# Designing a nanobody against YazB

The target is YazB, an uncharacterized helix-turn-helix transcriptional regulator from Bacillus subtilis: MEAEIWGRRIRAFRKLKGYTQEGFAKALGISVSILGEIERGNRLPSAAIIQDAADVLNISADELAPPEK

Our starting binder is a nanobody of 126 residues: EVQLVESGGGLVQPGGSLRLSCAASGFDIGERAMYWVRQAPGKGLEWVATIGAGEGDIYYVDSVKGRFTISRDNAKKSLYLQMNSLRAEDTAVYYCARLGRNPSGSILLIFAAAYRGQGTLVTVSS

Predicted complex (target, then binder):
């Protein structure tokens, strides 16, 4: 549900910016397994992960966030 | 405002040890990924270690694995790098860093635009 939308957006931005899952996980300081769960929508990213992901991707957290309905 | 202040550098013989400290203010050091990076004389920045937010994971560049240990003490608002078995090639200015928004998408350049302090010089020489 919400985790699925977050996961798709994080994966899309990661790929757009040219990061591998391994490289992105190292930059975030999380395991590749946890990143995979997030990207597949099986884990909702924490506020800390969202902020660090936005910084690594060089976008704002608002740009990373799913569109509001 | 975010401030980071590194300390603990010095002159040490090969095989020696140093412990670097980083005093952080202006943010909760436990809620962000933190890094050590270094710059050897005449070279660009090199990533050394990552410690993730909260109960996050720890990563090291291959050249320091088994010799360096990154740690964090949230109560003291401090980040540490314990450096053992030092080698001449470890000579560099060491910076602690936290990512901020930057204009580059390159992995290498995200550390160039990060919040970091003045650095602390580590010289490994016999």
């Amino acid at each position: 549900m919400e985790a699925e939308i977050w996961g798709r957006r994080i994966r899309a931005f990661r790929k757009l910016k040219g990061y591998t899952q391994e490289g992105f996980a190292k930059a975030l300081g999380i395991s590749v397994s946890i990143l995979g769960e997030i990207e597949r929508g099986n884990r909702l990213p924490s506020a800390a992960i969202i902020q660090d992901a936005a910084d690594v991707l060089n976008i704002s957290a608002d740009e990373l966030a799913p569109p509001e309905k | 405002e975010v401030q980071l202040v590194e300390s603990g550098g010095g002159l040490v013989q090969p095989g020696g040890s140093l412990r670097l400290s980083c005093a952080a203010s202006g943010f909760d050091i436990g809620e962000r990924a933190m890094y050590w990076v270094r710059q050897a004389p005449g070279k660009g920045l090199e990533w050394v270690a990552t410690i993730g937010a909260g109960e996050g994971d720890i990563y090291y560049v291959d050249s320091v694995k088994g010799r360096f240990t990154i740690s964090r003490d949230n109560a003291k608002k401090s980040l540490y790098l314990q450096m053992n078995s030092l080698r001449a090639e470890d000579t560099a200015v060491y910076y602690c860093a936290r990512l901020g928004r930057n204009p580059s998408g390159s992995i290498l350049l995200i550390f160039a635009a990060a919040y970091r302090g003045q650095g602390t010089l580590v010289t490994v020489s016999s």

The site we will look at includes the target's Tyr19, a stretch from Ala25 to Val32, and another from Ala48 to Ser60, each stretch part helix and part loop. Both chains are numbered sequentially, without an antibody scheme.

All structures and effects on binding here are a prediction model's presumably sensible guesses, and none is measured. We compare each variant with the parent, the best design so far.

## 1. N102R

We begin in the binder's CDR3 loop, where Asn102 becomes arginine. The starting design has no reliable placement on the target, so the asparagine has no known partners. In silico, the variant is about level with the parent. It too fails to settle, and we keep the parent.

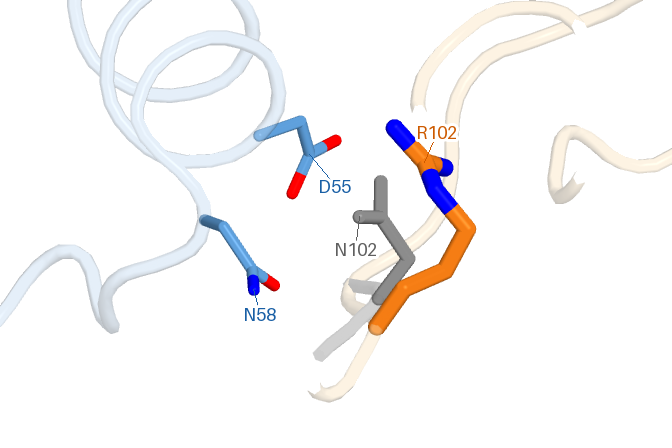
N102R near target Asp55 and Asn58, with the old side chain gray, the new one orange and target residues blue. In every panel, a dashed line is a polar contact in that particular model; the discussion ignores those that don't recur across predictions.

## 2. R101Y

Next door, Arg101, also without defined contacts, becomes tyrosine. This variant underperforms in silico. With neither design convincingly docked, contacts cannot tell us why.

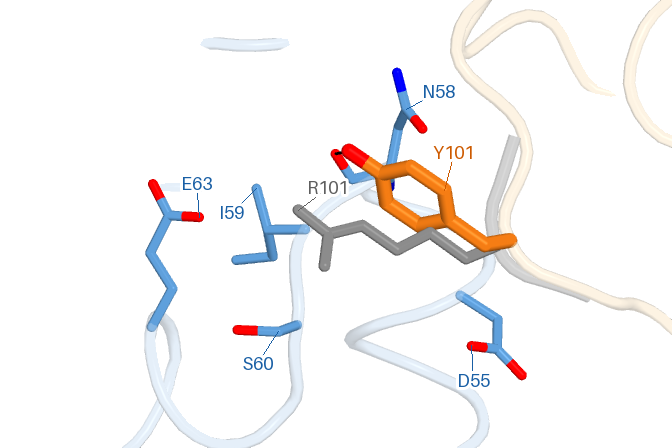
R101Y with target Asp55, Asn58, Ile59, Ser60 and Glu63.

## 3. L99P

Still in CDR3, and still without a settled interface, we replace Leu99 with proline. The variant outperforms the parent in silico by a wide margin. A defined complex appears, with Pro99 resting against target Val56. Proline restricts the backbone, so it may shape the loop for docking while offering valine a compact nonpolar partner. We carry L99P forward.

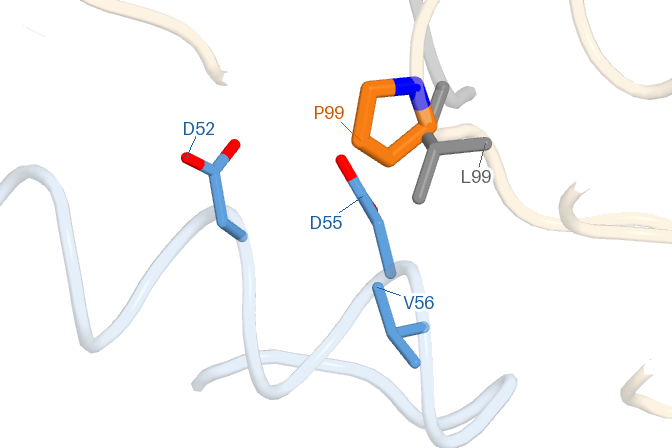
L99P with target Asp52, Asp55 and Val56.

## 4. G52K, R101H, I107N, I110N

In CDR2, Gly52 grazes target Leu28 and Gly29. In CDR3, Arg101 lies along target Asn58, Ile59 and Ser60, Ile107 meets target Lys17 and Tyr19, and Ile110 meets target Asn58. With all four mutated, the variant underperforms badly in silico and loses its defined placement. Crowding at position 52 or lost CDR3 packing could be responsible, but we cannot separate them.

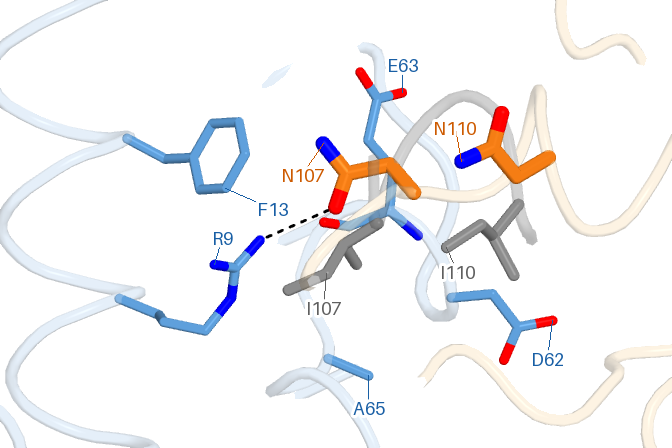
I107N and I110N, with the old binder laid onto the new pose, near target Arg9, Phe13, Asp62 and Glu63.

## 5. R32Y, A33Y, P99R, G105L

In CDR1, Arg32 forms salt bridges with target Asp52 and Asp55, and the Ala33 backbone hydrogen-bonds to that same Asp52. In CDR3, Pro99 touches target Val56 and Gly105 brushes target Asn58. In silico, this combination greatly underperforms. No reliable complex remains, perhaps because the salt bridges and the proline go together while bulk is added.

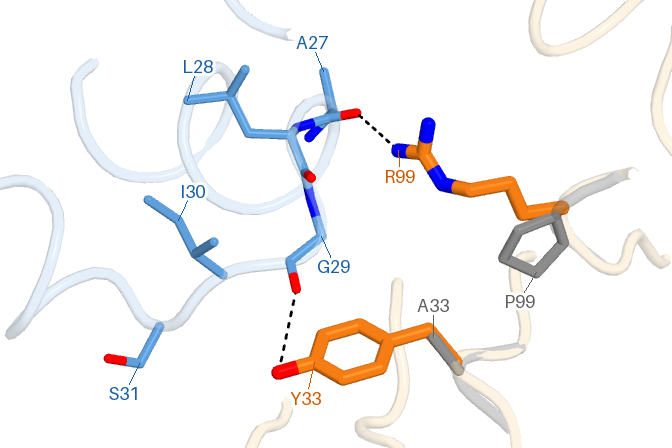
A33Y and P99R, with the old binder laid onto the new pose, near target Ala27 through Ser31.

## 6. Y59D

Tyr59 in CDR2 lies against target Ala25, Lys26, Gly29 and Ile30, and hydrogen-bonds to the backbone of that isoleucine. With aspartate here, the variant underperforms severely in silico. This mutation alone leaves the docking uncertain. A short, charged side chain probably cannot replace the broad ring or reach as far as its hydroxyl.

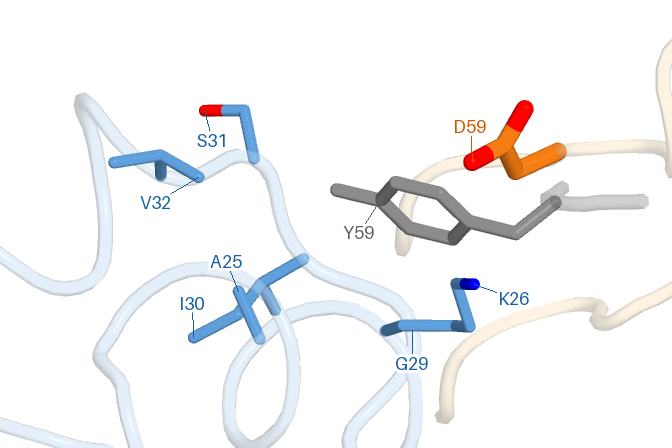
Y59D with target Ala25, Lys26 and Gly29 through Val32.

## 7. I107S

Back in CDR3, Ile107, which leans on target Lys17 and Tyr19, becomes serine. The computed outcome is essentially unchanged, and the parent stays. Ser107 finds no lasting partner, while nearby bonds rearrange, including a new one from the binder's Leu109 backbone to target Tyr19. The isoleucine's packing appears dispensable.

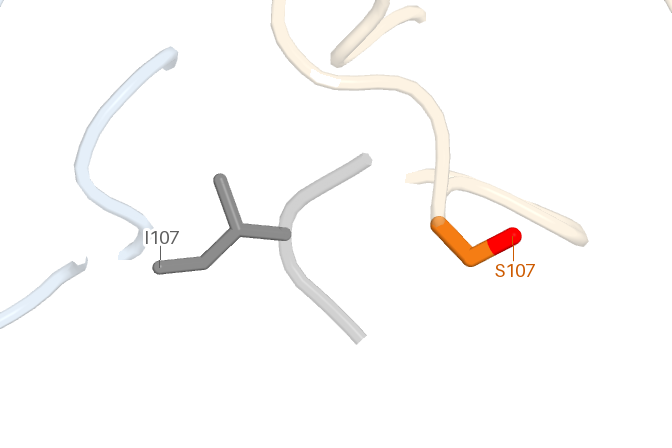
I107S, with the old binder laid onto the new pose and no target residue close enough to draw.

## 8. I107P

The same Ile107, against target Lys17 and Tyr19, now becomes proline. This variant slightly outperforms in silico. Pro107 only skims target Tyr19, so contacts do not explain the gain, though a stiffer loop might. The parent now carries L99P and I107P.

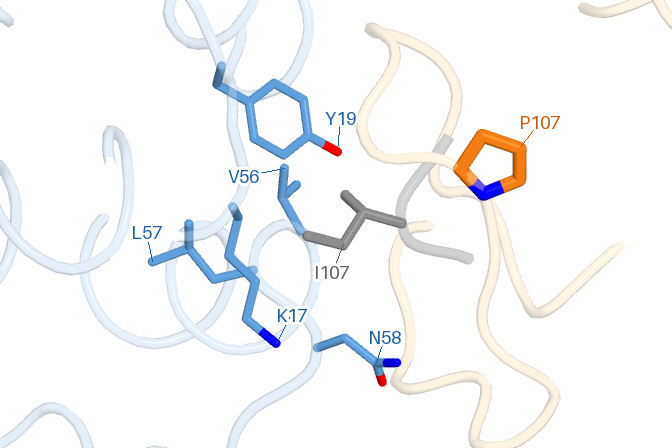
I107P with target Lys17, Tyr19 and Val56 through Asn58.

## 9. R32S, A33H, N102Q, L108N

Recall that the binder's Arg32 pairs with target Asp52 and Asp55, and its Ala33 backbone bonds to the former. In CDR3, the Asn102 backbone bonds to target Asn58, and Leu108 grazes target Tyr19. The variant heavily underperforms in silico, with no dependable placement. Losing the salt bridges may contribute, but no mutation is isolated.

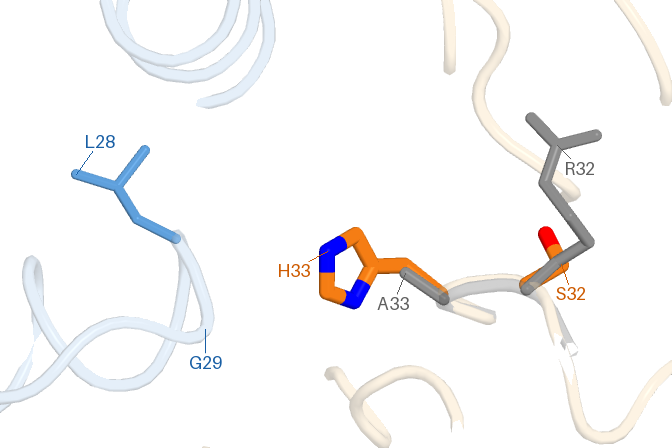
A33H and R32S, with the old binder laid onto the new pose, near target Leu28 and Gly29.

## 10. R32H

What happens if only Arg32, the partner of target Asp52 and Asp55, changes? The histidine variant underperforms in silico. His32 hydrogen-bonds to target Asp52, and the binder's Arg98 takes up a salt bridge with target Asp55. That apparently does not compensate: histidine is shorter and mostly neutral, a poorer match for neighbouring carboxylates.

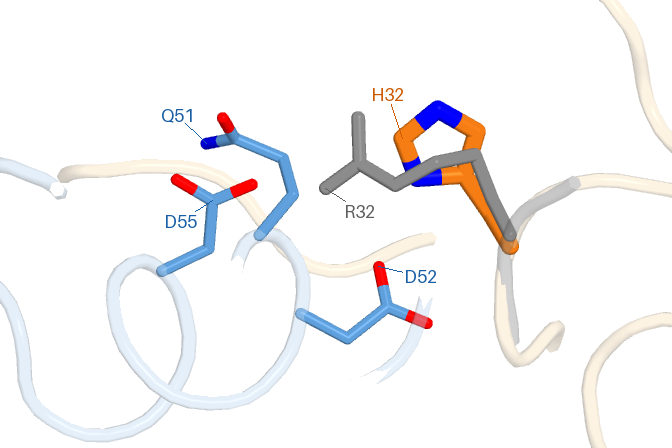
R32H with target Gln51, Asp52 and Asp55.

## 11. D57Y

Asp57 in CDR2 bonds backbone to backbone with target Gly29, touches target Ile30 and Ser31, and hydrogen-bonds to that serine's backbone. With tyrosine, the variant roughly ties in silico, so the parent stays. Tyr57 loses the serine bond but keeps the rest, and CDR3 picks up contacts. Perhaps the position is tolerant because its bond to target Gly29 needs no particular side chain.

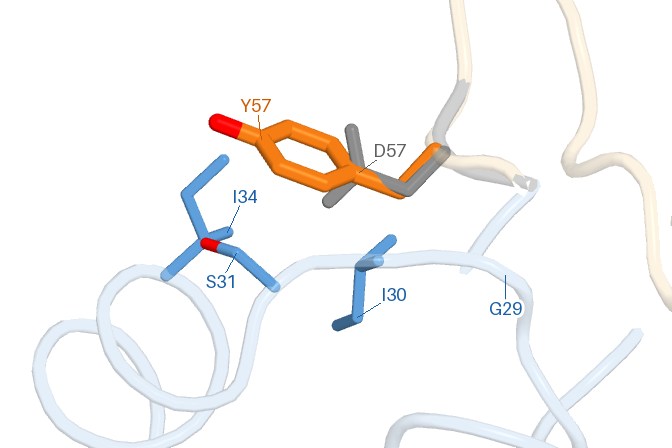
D57Y with target Gly29, Ile30, Ser31 and Ile34.

## 12. D57T, N102R, L108Y, A114G

The binder's Asp57 lies along target Gly29 to Ser31. In CDR3, the Asn102 backbone bonds to target Asn58, Leu108 brushes target Tyr19, and Ala114 has no regular partner. Together, the mutations outperform the parent in silico, and all four are carried forward.

Thr57 preserves the aspartate's hydrogen bonds, while Tyr108 and Gly114 make no persistent contact. Arg102 adds hydrogen bonds to the backbone of target Asp55 and Val56, and Arg101 gains one to target Asn58. Arginine suits the exposed carbonyls at a helix end, a plausible benefit once the binder docks, though this variant cannot assign credit.

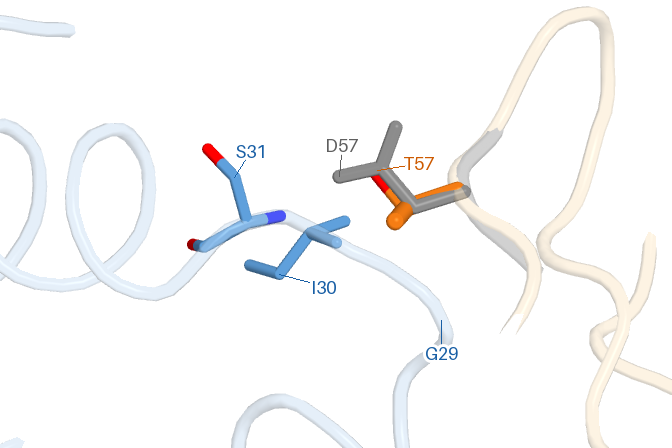
D57T with target Gly29, Ile30 and Ser31.

## 13. T57E, R102N, L109Y, I110Y

Thr57 bonds to target Gly29 and Ser31, and Arg102 to target Asp55, Val56 and Asn58. Further along CDR3, the Leu109 backbone bonds to target Tyr19, and Ile110 skims target Tyr19 and Ala27. In silico, the variant underperforms. Tyr110 nestles against target Tyr19, Ala27 and Val56, but Glu57 loses the serine bond, Asn102 hardly reaches the target, and Tyr109 disengages. The lost hydrogen bonds may outweigh the added packing.

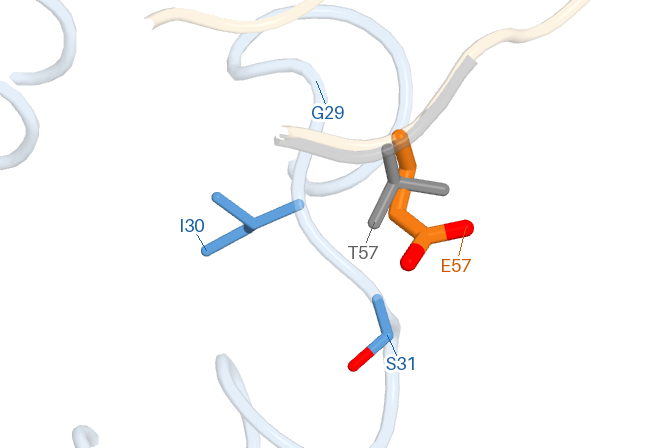
T57E with target Gly29, Ile30 and Ser31.

## 14. R102F

Now Arg102 alone, which bonds to the backbone of target Asp55 and Val56, becomes phenylalanine. The result underperforms the parent in silico. Phe102 retains the packing and backbone bond with target Asn58, but its ring cannot donate hydrogen bonds to the helix end. This suggests that arginine's polar tip matters beyond its bulk.

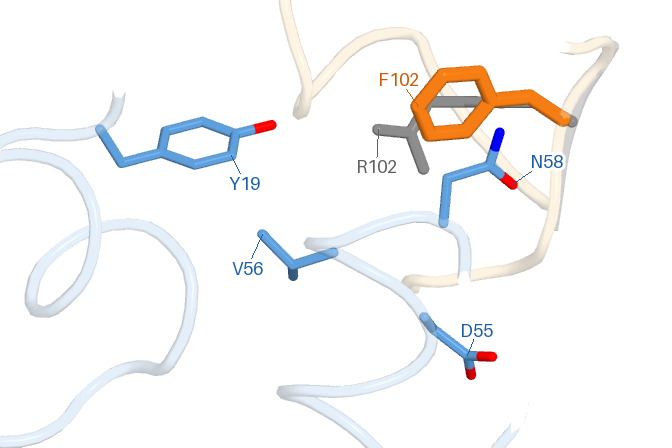
R102F with target Tyr19, Asp55, Val56 and Asn58.

## 15. T57G, P99L, R102N, Y108L

Thr57, beside target Gly29 to Ser31, becomes glycine. Three binder residues also revert: Pro99 on target Val56, Arg102 at the helix end, and the unengaged Tyr108. Here the variant underperforms sharply in silico, and its docking becomes uncertain. That fits the earlier effect of Pro99, although the other mutations may contribute.

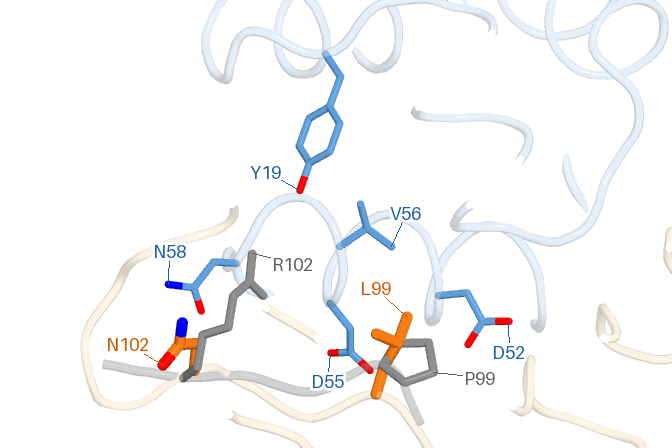
R102N and P99L with target Tyr19, Asp52, Asp55, Val56 and Asn58.

## 16. T57Y, R102N, A112G, A113L

Thr57 and Arg102, both bonded to target backbone, change along with two CDR3 alanines: Ala112, which touches target Val56, and Ala113, which has no stable contact. This set underperforms in silico. Tyr57 loses the bond to target Ser31, Asn102 keeps only its backbone bond to target Asn58, and Gly112 makes glancing contact. New contacts from binder Tyr108 to target Asn58 seem insufficient to compensate.

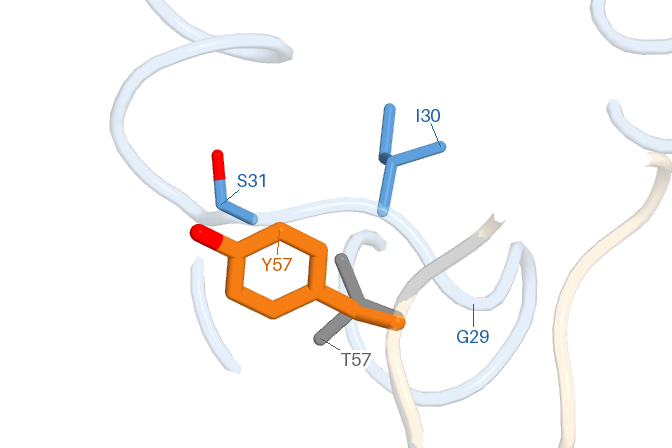
T57Y with target Gly29, Ile30 and Ser31.

## 17. R101S

Arg101 hydrogen-bonds to target Asn58 and rests against it and Ile59. Shortened to serine, it gives a variant that slightly underperforms in silico. Ser101 just grazes target Asp55 and Asn58. The binder's Tyr108 and Ile110 settle onto target Tyr19, which may soften the loss.

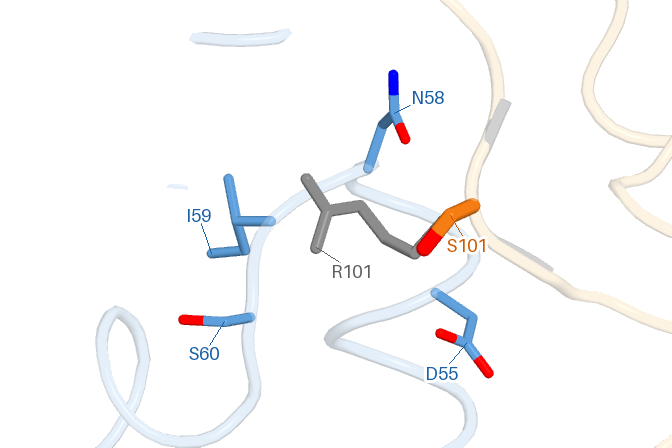
R101S with target Asp55, Asn58, Ile59 and Ser60.

## 18. T57E, R102N, L109Y, A112G

In the parent, Thr57 and Arg102 bond to target backbone, Leu109 bonds to target Tyr19, and Ala112 meets target Val56. Mutating them gives a design that underperforms in silico. The side-chain bonds from positions 57 and 102 disappear, Tyr109 has no lasting contact, and Gly112 touches only lightly. These losses probably outweigh new packing on target Lys26, but their shares are unknown.

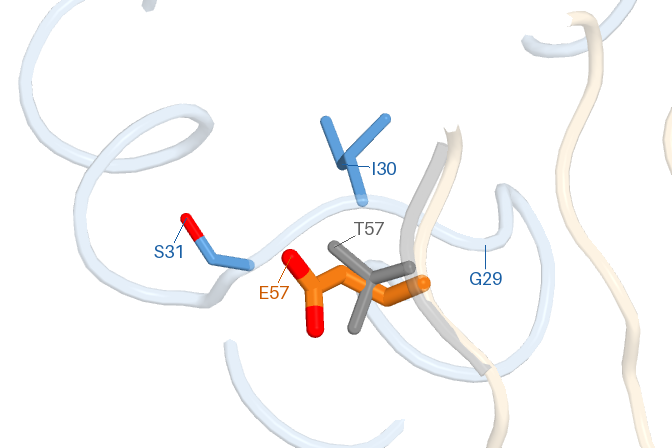
T57E beside target Gly29, Ile30 and Ser31.

## What this target wants

The best design is variant 12, which carries D57T, L99P, N102R, I107P, L108Y and A114G and far outperforms the start in silico: EVQLVESGGGLVQPGGSLRLSCAASGFDIGERAMYWVRQAPGKGLEWVATIGAGEGTIYYVDSVKGRFTISRDNAKKSLYLQMNSLRAEDTAVYYCARPGRRPSGSPYLIFAAGYRGQGTLVTVSS

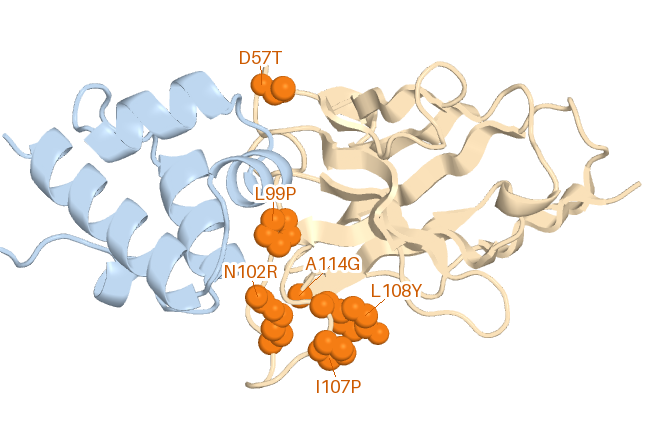
The final complex, with the target pale blue, the binder pale orange and side chains that differ from the start as orange spheres.

The predictions favor a binder with proline at 99 against target Val56, tyrosine at 59 across the target's Ala25 to Ile30 stretch, and arginine at 32 facing target Asp52 and Asp55. With that docking established, they favor arginine at 102 to bond with the backbone of target Asp55 and Val56 and, more mildly, arginine at 101 along target Asn58 and Ile59.

Other binder positions look more forgiving. Position 57 keeps its backbone bond to target Gly29 with several side chains, and 107 slightly prefers proline. The separate value of Thr57, Tyr108 and Gly114 is untested.

The predictions argue against leucine at 99, aspartate at 59, histidine at 32 and phenylalanine at 102. Extra contacts elsewhere are no guarantee of stronger predicted binding, so keep Pro99, the Tyr59 ring and the arginines that meet the target's acidic helix.